# Designing a minibinder for the DOMON domain of Y73F4A.2

The edge of a beta strand offers backbone amides and carbonyls that a partner must meet in register, while also fitting the side chains beside them. This was the problem on the DOMON domain of the *Caenorhabditis elegans* protein Y73F4A.2, where the site's strands mixed aromatic and charged residues. All structures and binding outcomes here were computed, and none was measured.

Target sequence: SDFEVYWRFANNSINMQFMNTDIKNNEWTGVGFGDDKNNFVGVFFMVSNNQVTVRTGSTTQHGPPTFTQSGTNTASVSTQALNYFPEDKTMSAVVQIPIQFNGRSLQSCQKWRFVKSG

Starting binder, 71 residues: MKTKTEKLLEVLAENPGAFRVVTDDAEVEYDYPNGKARIVVSGNEPVVRVDAAFFKELFALADELDAEEAA

Here is the predicted structure of the unmutated complex.
């Protein structure tokens, strides 16, 4: 599989261990939340120079997500253990995503959408 | 006497929608020893329907049972 995620609720957040095992340097991956494929919010992991950075945002378009906020901490996620292992094409991250996230409650029954470039 | 695992399994059996697979390549399970939900998926833009409110209650039950066992 390309995606492996462990998660639980803790401290009014989703504590998530996110892993993508098929990601190259200069690619991105992530997870979005919402039943409407044209209107969901997400946390995205950018691999560049063999390092992982995190962006958040929402999408208003069909197809691959278009980030609406770049390089900002608007969604107030906390991140830890950002790693990229180029020999294994694997990134991992530990994030805390507030349950009130970018105008959406993550406590509802809804679709989680796993995405990657390429 | 029911164990923590048996009580959690009963809750999961009564709520089958919580483990719903949305695509052919998606697997979702509750990792009973670790107290976390596990999602393993592959394919092009896989989607998993998650009843996060159900899992919030499940984790709270698991924490309560852990506290009772430690006492």
């Amino acid at each position: 599989s390309d995606f492996e995620v462990y998660w639980r609720f803790a401290n009014n957040s989703i504590n998530m261990q996110f892993m993508n095992t098929d990601i190259k340097n200069n690619e991105w991956t992530g997870v979005g939340f919402g039943d409407d494929k044209n209107n969901f919010v997400g946390v995205f992991f950018m691999v560049s120079n063999n390092q992982v950075t995190v962006r958040t945002g929402s999408t208003t378009q069909h197809g691959p997500p278009t980030f609406t906020q770049s390089g900002t901490n608007t969604a107030s996620v906390s991140t830890q253990a950002l790693n990229y292992f180029p020999e294994d094409k694997t990134m991992s991250a530990v994030v805390q995503i507030p349950i009130q996230f970018n105008g959406r409650s993550l406590q509802s029954c809804q679709k989680w959408r796993f995405v990657k470039s390429g | 006497m029911k164990t923590k695992t048996e009580k959690l399994l009963e809750v999961l059996a009564e709520n089958p929608g919580a483990f719903r697979v949305v695509t052919d390549d998606a697997e979702v399970e509750y990792d009973y020893p670790n107290g976390k939900a596990r999602i393993v998926v592959s394919g092009n833009e896989p989607v998993v329907r998650v009843d996060a409110a159900f899992f919030k209650e499940l984790f709270a039950l698991a924490d309560e049972l852990d506290a009772e066992e430690a006492a």

Binder strand 3 paired with the target backbone from D2 to W7, and strand 4 from Q110 to F114. Binder helix 2 covered target W7, R8, F9 and Q107. Each design was made from the best one so far, called the working design.

## Design 1: E45W, V47E, V48F and D63E

On binder strand 4, E45 grazed target F114, V47 lay against target K111 and R113, and V48 paired with target W112 and touched F114. On helix 2, D63 formed a salt bridge with target R8. These mutations were predicted to weaken binding greatly, and were dropped.

No reliable complex emerged. Added bulk on strand 4 may have disturbed the pairing, but no single mutation could be blamed.

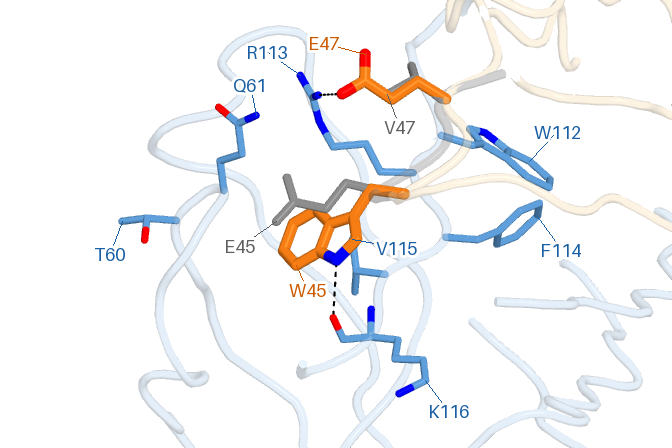
Binder E45W and V47E, with old side chains in gray and new ones in orange, near target residues in blue, including R113, F114 and V115. Throughout, dashed lines are the polar contacts of just the one model drawn; some don't hold up in repeat predictions, and the text doesn't count them.

## Design 2: R49Q

Binder R49, on strand 4, formed a salt bridge with target D35 and lay against C109 and the like-charged K111. With glutamine, the modelled binder was about as tight as the working design, which stayed in place.

Of those partners, Q49 kept only target C109. Losing the salt bridge may have been offset by relief from the repulsion.

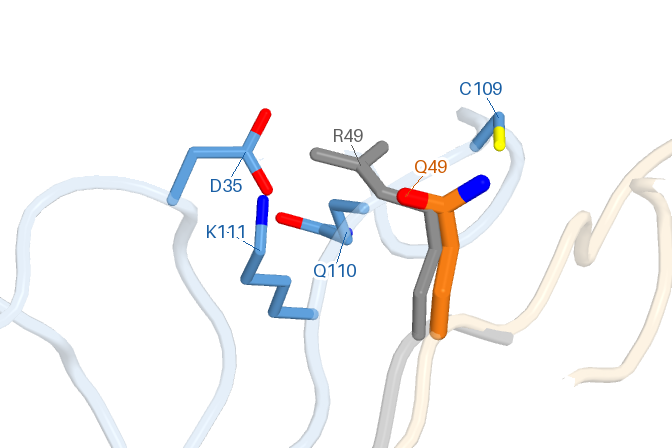
Binder R49Q with target D35, C109, Q110 and K111.

## Design 3: V41T, P46V, R49E and D51S

Binder V41 on strand 3 and P46 on strand 4 both rested against target F3 and F114. R49 bridged to target D35, and loop residue D51 brushed target C109. The prediction was that these mutations would compromise binding, and they were not kept.

T41 and V46 still touched target F3, but neither packed against F114, and E49 touched target K111 without a salt bridge. Poorer cover of an aromatic ring and an acid near target D35 were both plausible costs.

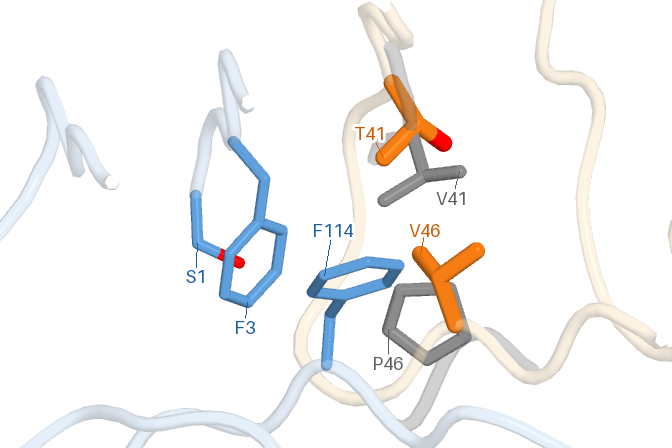
Binder V41T and P46V with target S1, F3 and F114.

## Design 4: K36V, S42N, R49K and F59H

Binder K36 on strand 3 lay across target Y6, W7 and R8, and loop residue S42 touched target S1. R49 bridged to target D35, while F59 on helix 2 covered target W7, R8 and F9. The mutations made little difference to predicted binding and were left behind.

V36 lost target W7, N42 only skimmed the target's N terminus, and K49 lost the salt bridge. H59 stayed on target W7 and R8 and hydrogen-bonded to the F9 backbone. Again, the bridge to target D35 appeared dispensable.

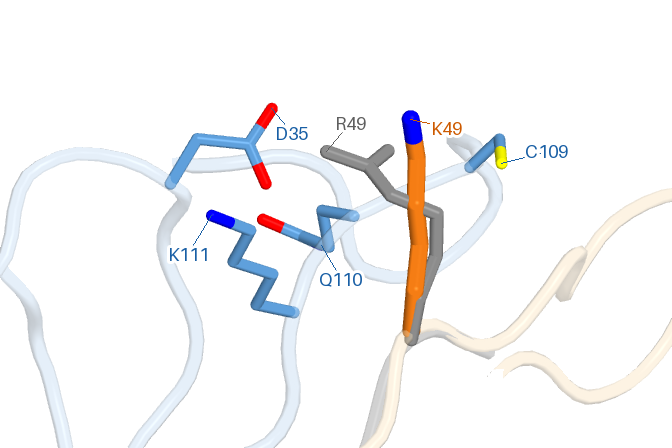
Binder R49K with target D35, C109, Q110 and K111.

## Design 5: P46A and A52L

Binder P46 sat against target F3 and F114, and A52 on helix 2 touched target F9 and Q107. The variant was expected to surpass the working design in binding, and replaced it.

A46 gave up its packing but kept the backbone bond to target F114. L52 reached further than alanine, adding target W7, I14 and L106, and binder N44 gained a backbone bond to target K116. Leucine may have filled a hydrophobic hollow, or removing proline may have let the adjoining loop settle. Neither mutation was tested alone.

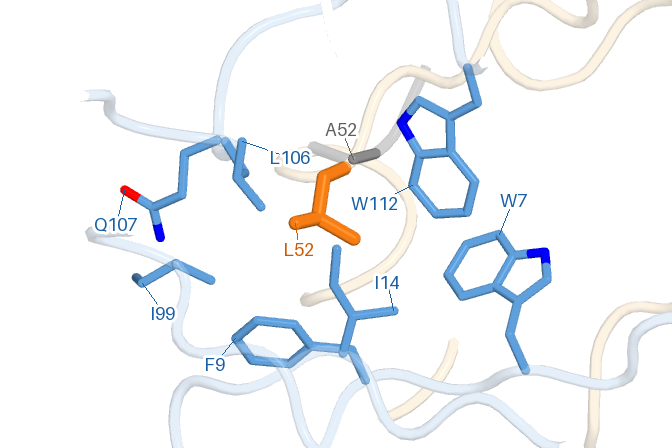
Binder A52L among target residues including W7, F9, I14, L106 and Q107.

## Design 6: G35W and R49Y

Binder G35 on strand 3 hardly reached target R8. R49 bridged to target D35, hydrogen-bonded to the C109 backbone and lay against C109 and Q110. The variant's predicted grip loosened, and it was discarded.

W35 gained no real contact. Y49 touched and hydrogen-bonded to target Q110 but lost arginine's other partners, while binder L52 slipped off target L106 and Q107. The large rings may have shifted the binder with little in return.

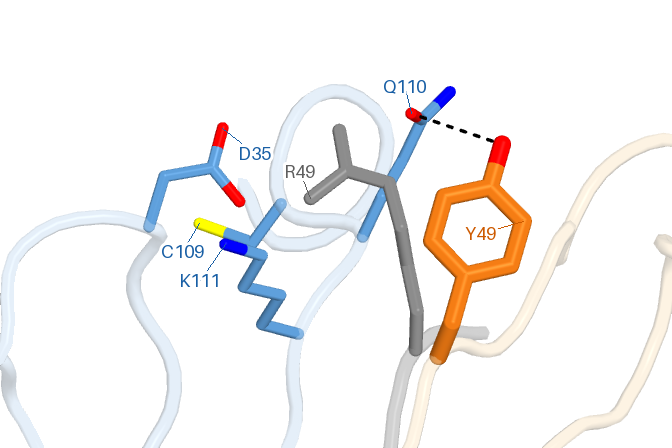
Binder R49Y with target D35, C109, Q110 and K111.

## Design 7: N44S

Binder N44, in the loop between strands 3 and 4, hydrogen-bonded to the backbones of target K116 and S117. Serine was predicted to strengthen binding slightly, and entered the working design.

S44 kept only the bond to target K116. Elsewhere, binder I39 regained target W112, and L52 gained a backbone bond to target S108. The local contacts did not explain the gain, which may have come from a small change in seating.

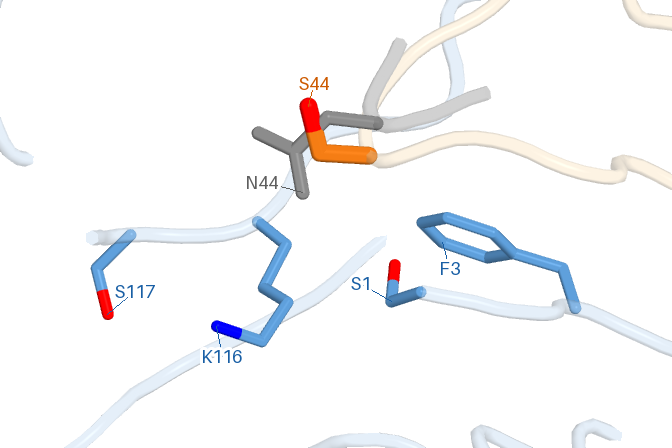
Binder N44S with target S1, F3, K116 and S117.

## Design 8: K36Q and V41I

On strand 3, binder K36 lay over target Y6, W7 and R8 and hydrogen-bonded to Q17. V41 paired with target F3 and packed against F3 and F114. The resulting binder was computed to be about as tight as the working design, and was not adopted.

Q36 kept only target Y6, whereas I41 retained valine's contacts and added a backbone bond to target S1. Gains and losses may have cancelled.

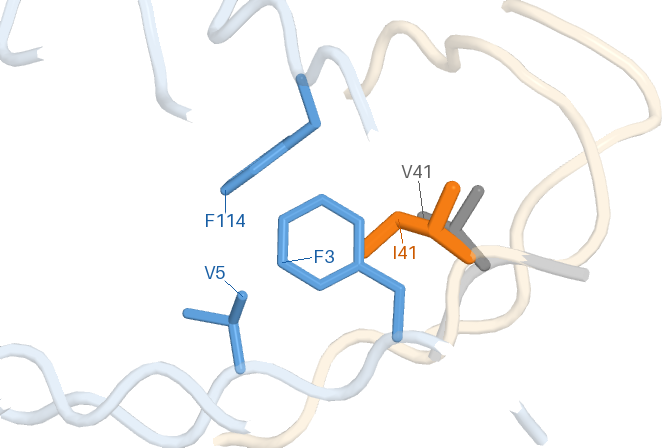
Binder V41I with target F3, V5 and F114.

## Design 9: V50I

Binder V50 on strand 4 sat against target W7 and W112 and paired with the Q110 backbone. Modelling indicated that isoleucine would impair binding, so valine stayed.

I50 had the same partners, but binder D31 lost target Y6, and binder K36 lost target Y6 and W7. The space beside the tryptophans was probably already full, so that even one extra carbon displaced other parts of the binder.

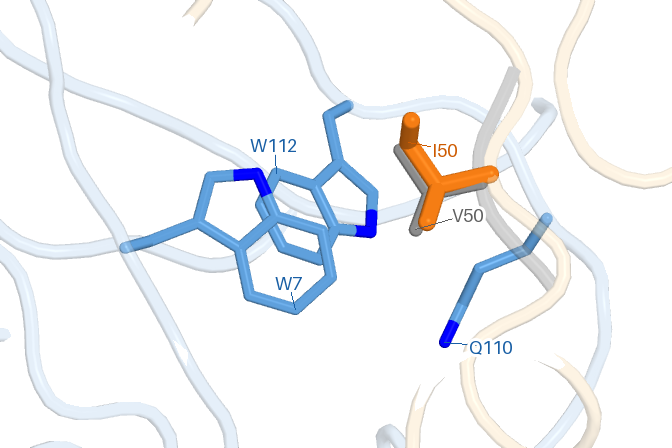
Binder V50I with target W7, Q110 and W112.

## Design 10: K36Q, V41I, A53E and A62Q

Binder K36 still spanned target Y6 to R8, and V41 touched target F3 and F114. On helix 2, A53 skimmed target Q107 and S108, and A62 had no lasting contact. Together the mutations made the binder slightly better in predicted binding, and all were carried forward.

Q36 and I41 behaved as in design 8, E53 settled against target Q107, and Q62 remained clear of the target. Since the strand mutations alone had been neutral, the helix pair probably supplied the gain, through the new contact or an effect on the helix itself.

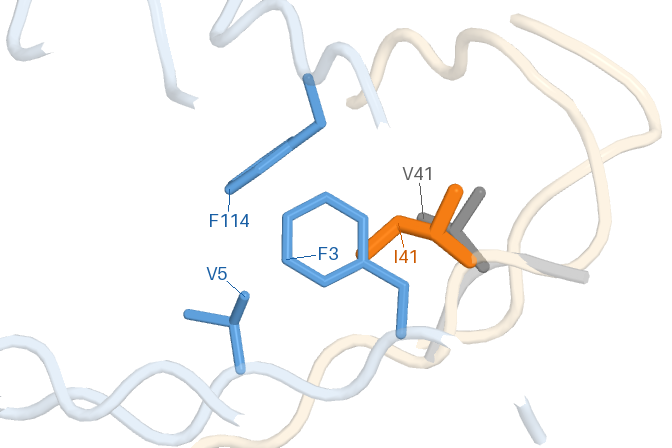
Binder V41I beside target F3, V5 and F114.

## Design 11: A37I, I41T, L52A and K56A

On strand 3, binder A37 paired with target W7, and I41 covered target F3 and F114. On helix 2, L52 touched target W7, F9, I14, L106 and Q107, and K56 lay on target F9. The variant was expected to roughly equal the working design in binding, and was not kept.

I37 retained alanine's contacts, and T41 lost target F114 but added hydrogen bonds to the D2 and F3 backbones. A52 retreated to target F9 and Q107, which A56 scarcely reached. Either the other changes compensated, or leucine mattered less than its contacts in design 5 suggested.

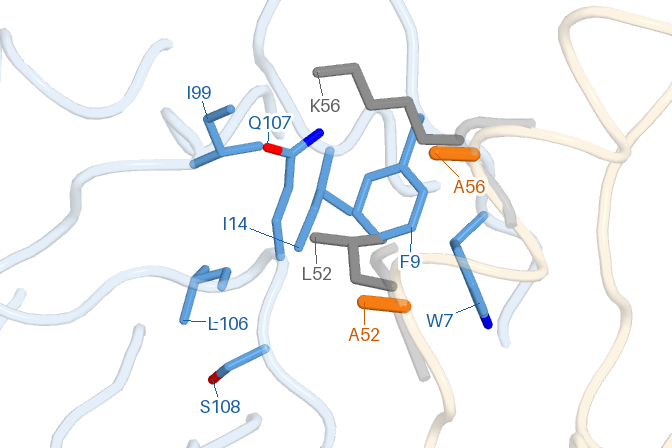
Binder L52A and K56A with target residues including W7, F9, I14, L106 and Q107.

## Design 12: V48F, R49W, V50T and F59Y

Along strand 4, binder V48 paired with target W112, R49 bridged to target D35, and V50 met target W7 and W112. Binder F59 covered target W7 to F9. The modelled grip loosened sharply, and the working design stood.

The binder could not be placed with confidence. Crowding on strand 4 or a hydroxyl beside the tryptophans may have been responsible. V48F had also appeared in design 1, making it a suspect, though never an isolated one.

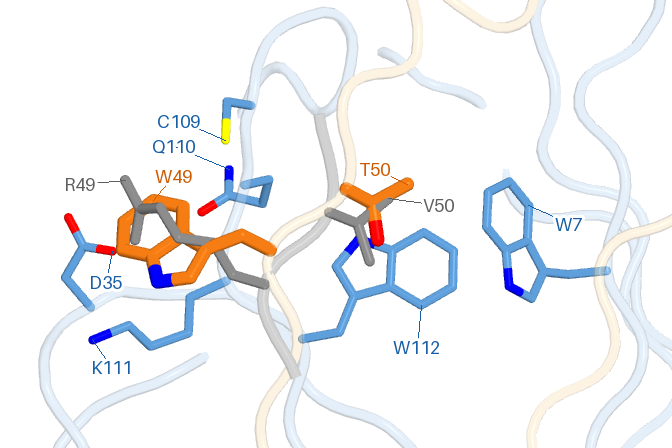
Binder V50T and R49W with target residues including W7, D35, K111 and W112.

## Design 13: S42T and S44N

In the binder loop, S42 grazed target K116, and S44 paired with the K116 backbone. These mutations were predicted to leave binding essentially unchanged, and were set aside.

T42 made no persistent contact, while N44 kept the pairing and added hydrogen bonds to target S117. As in design 7, those bonds brought no evident benefit, perhaps because water competes well at a loop.

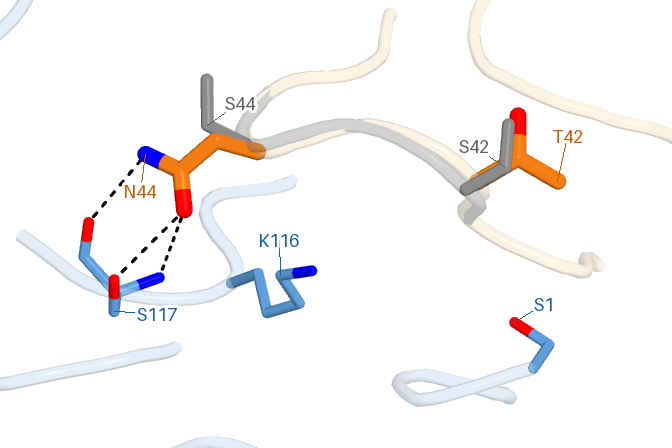
Binder S44N and S42T with target S1, K116 and S117.

## Design 14: G35D and A46Y

Both binder residues engaged through their backbones, G35 with target R8 and A46 with target F114. The resulting binder was computed to be far looser than the working design, and was rejected.

There was no trustworthy complex to inspect. Tyrosine may have crowded target F114, or binder position 35 may have needed a backbone shape that favors glycine.

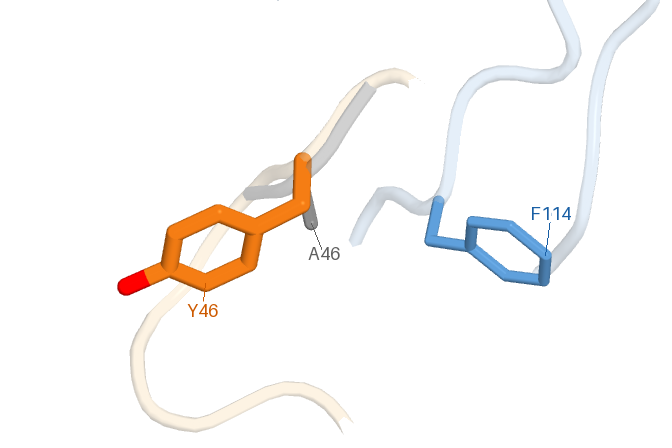
Binder A46Y with target F114.

## The overall best design

Design 10 was the best, carrying K36Q, V41I, N44S, P46A, A52L, A53E and A62Q. It was predicted to bind far better than the starting binder, with a confidently modelled interface.

Final sequence: MKTKTEKLLEVLAENPGAFRVVTDDAEVEYDYPNGQARIVISGSEAVVRVDLEFFKELFALQDELDAEEAA

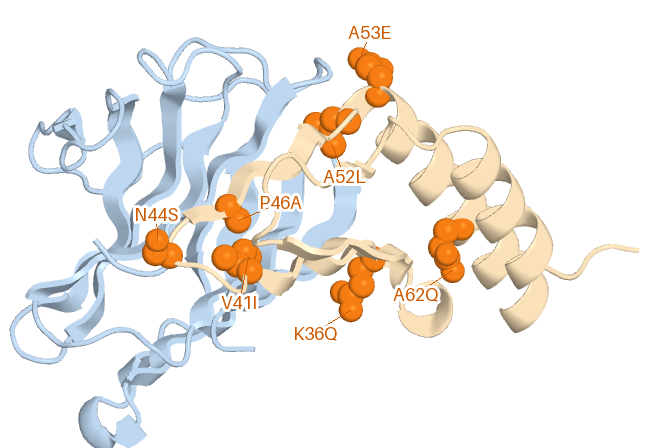
The final complex, with the target in pale blue, the binder in pale orange and side chains changed from the start as orange spheres.

## What this target wants from a binder

The predictions favored backbone pairing along both target strands, through binder A37, I39 and I41 on one side and S44, A46, V48 and V50 on the other. Nonpolar side chains covered the target's aromatics. Binder F19, A37, I39, V50, L52, F55 and F59 gathered around target W7, while valine or isoleucine at 41 covered target F3 and F114. Binder R38 and D63 formed salt bridges with target E4 and R8, though neither was tested alone.

Fit appeared to count for more than bulk. Valine was favored over isoleucine at binder position 50, and serine slightly over asparagine at 44. Alanine at 46 and leucine at 52 were favored together, although leucine was not indispensable. Position 49 accepted arginine, glutamine or lysine, suggesting a flexible polar residue that need not form a salt bridge.

The predictions disfavored designs that replaced binder G35, put valine or tyrosine at 46, put phenylalanine at 48, or made 49 acidic or aromatic. Each came with other mutations, so these were combinations to avoid, with individual blame unresolved.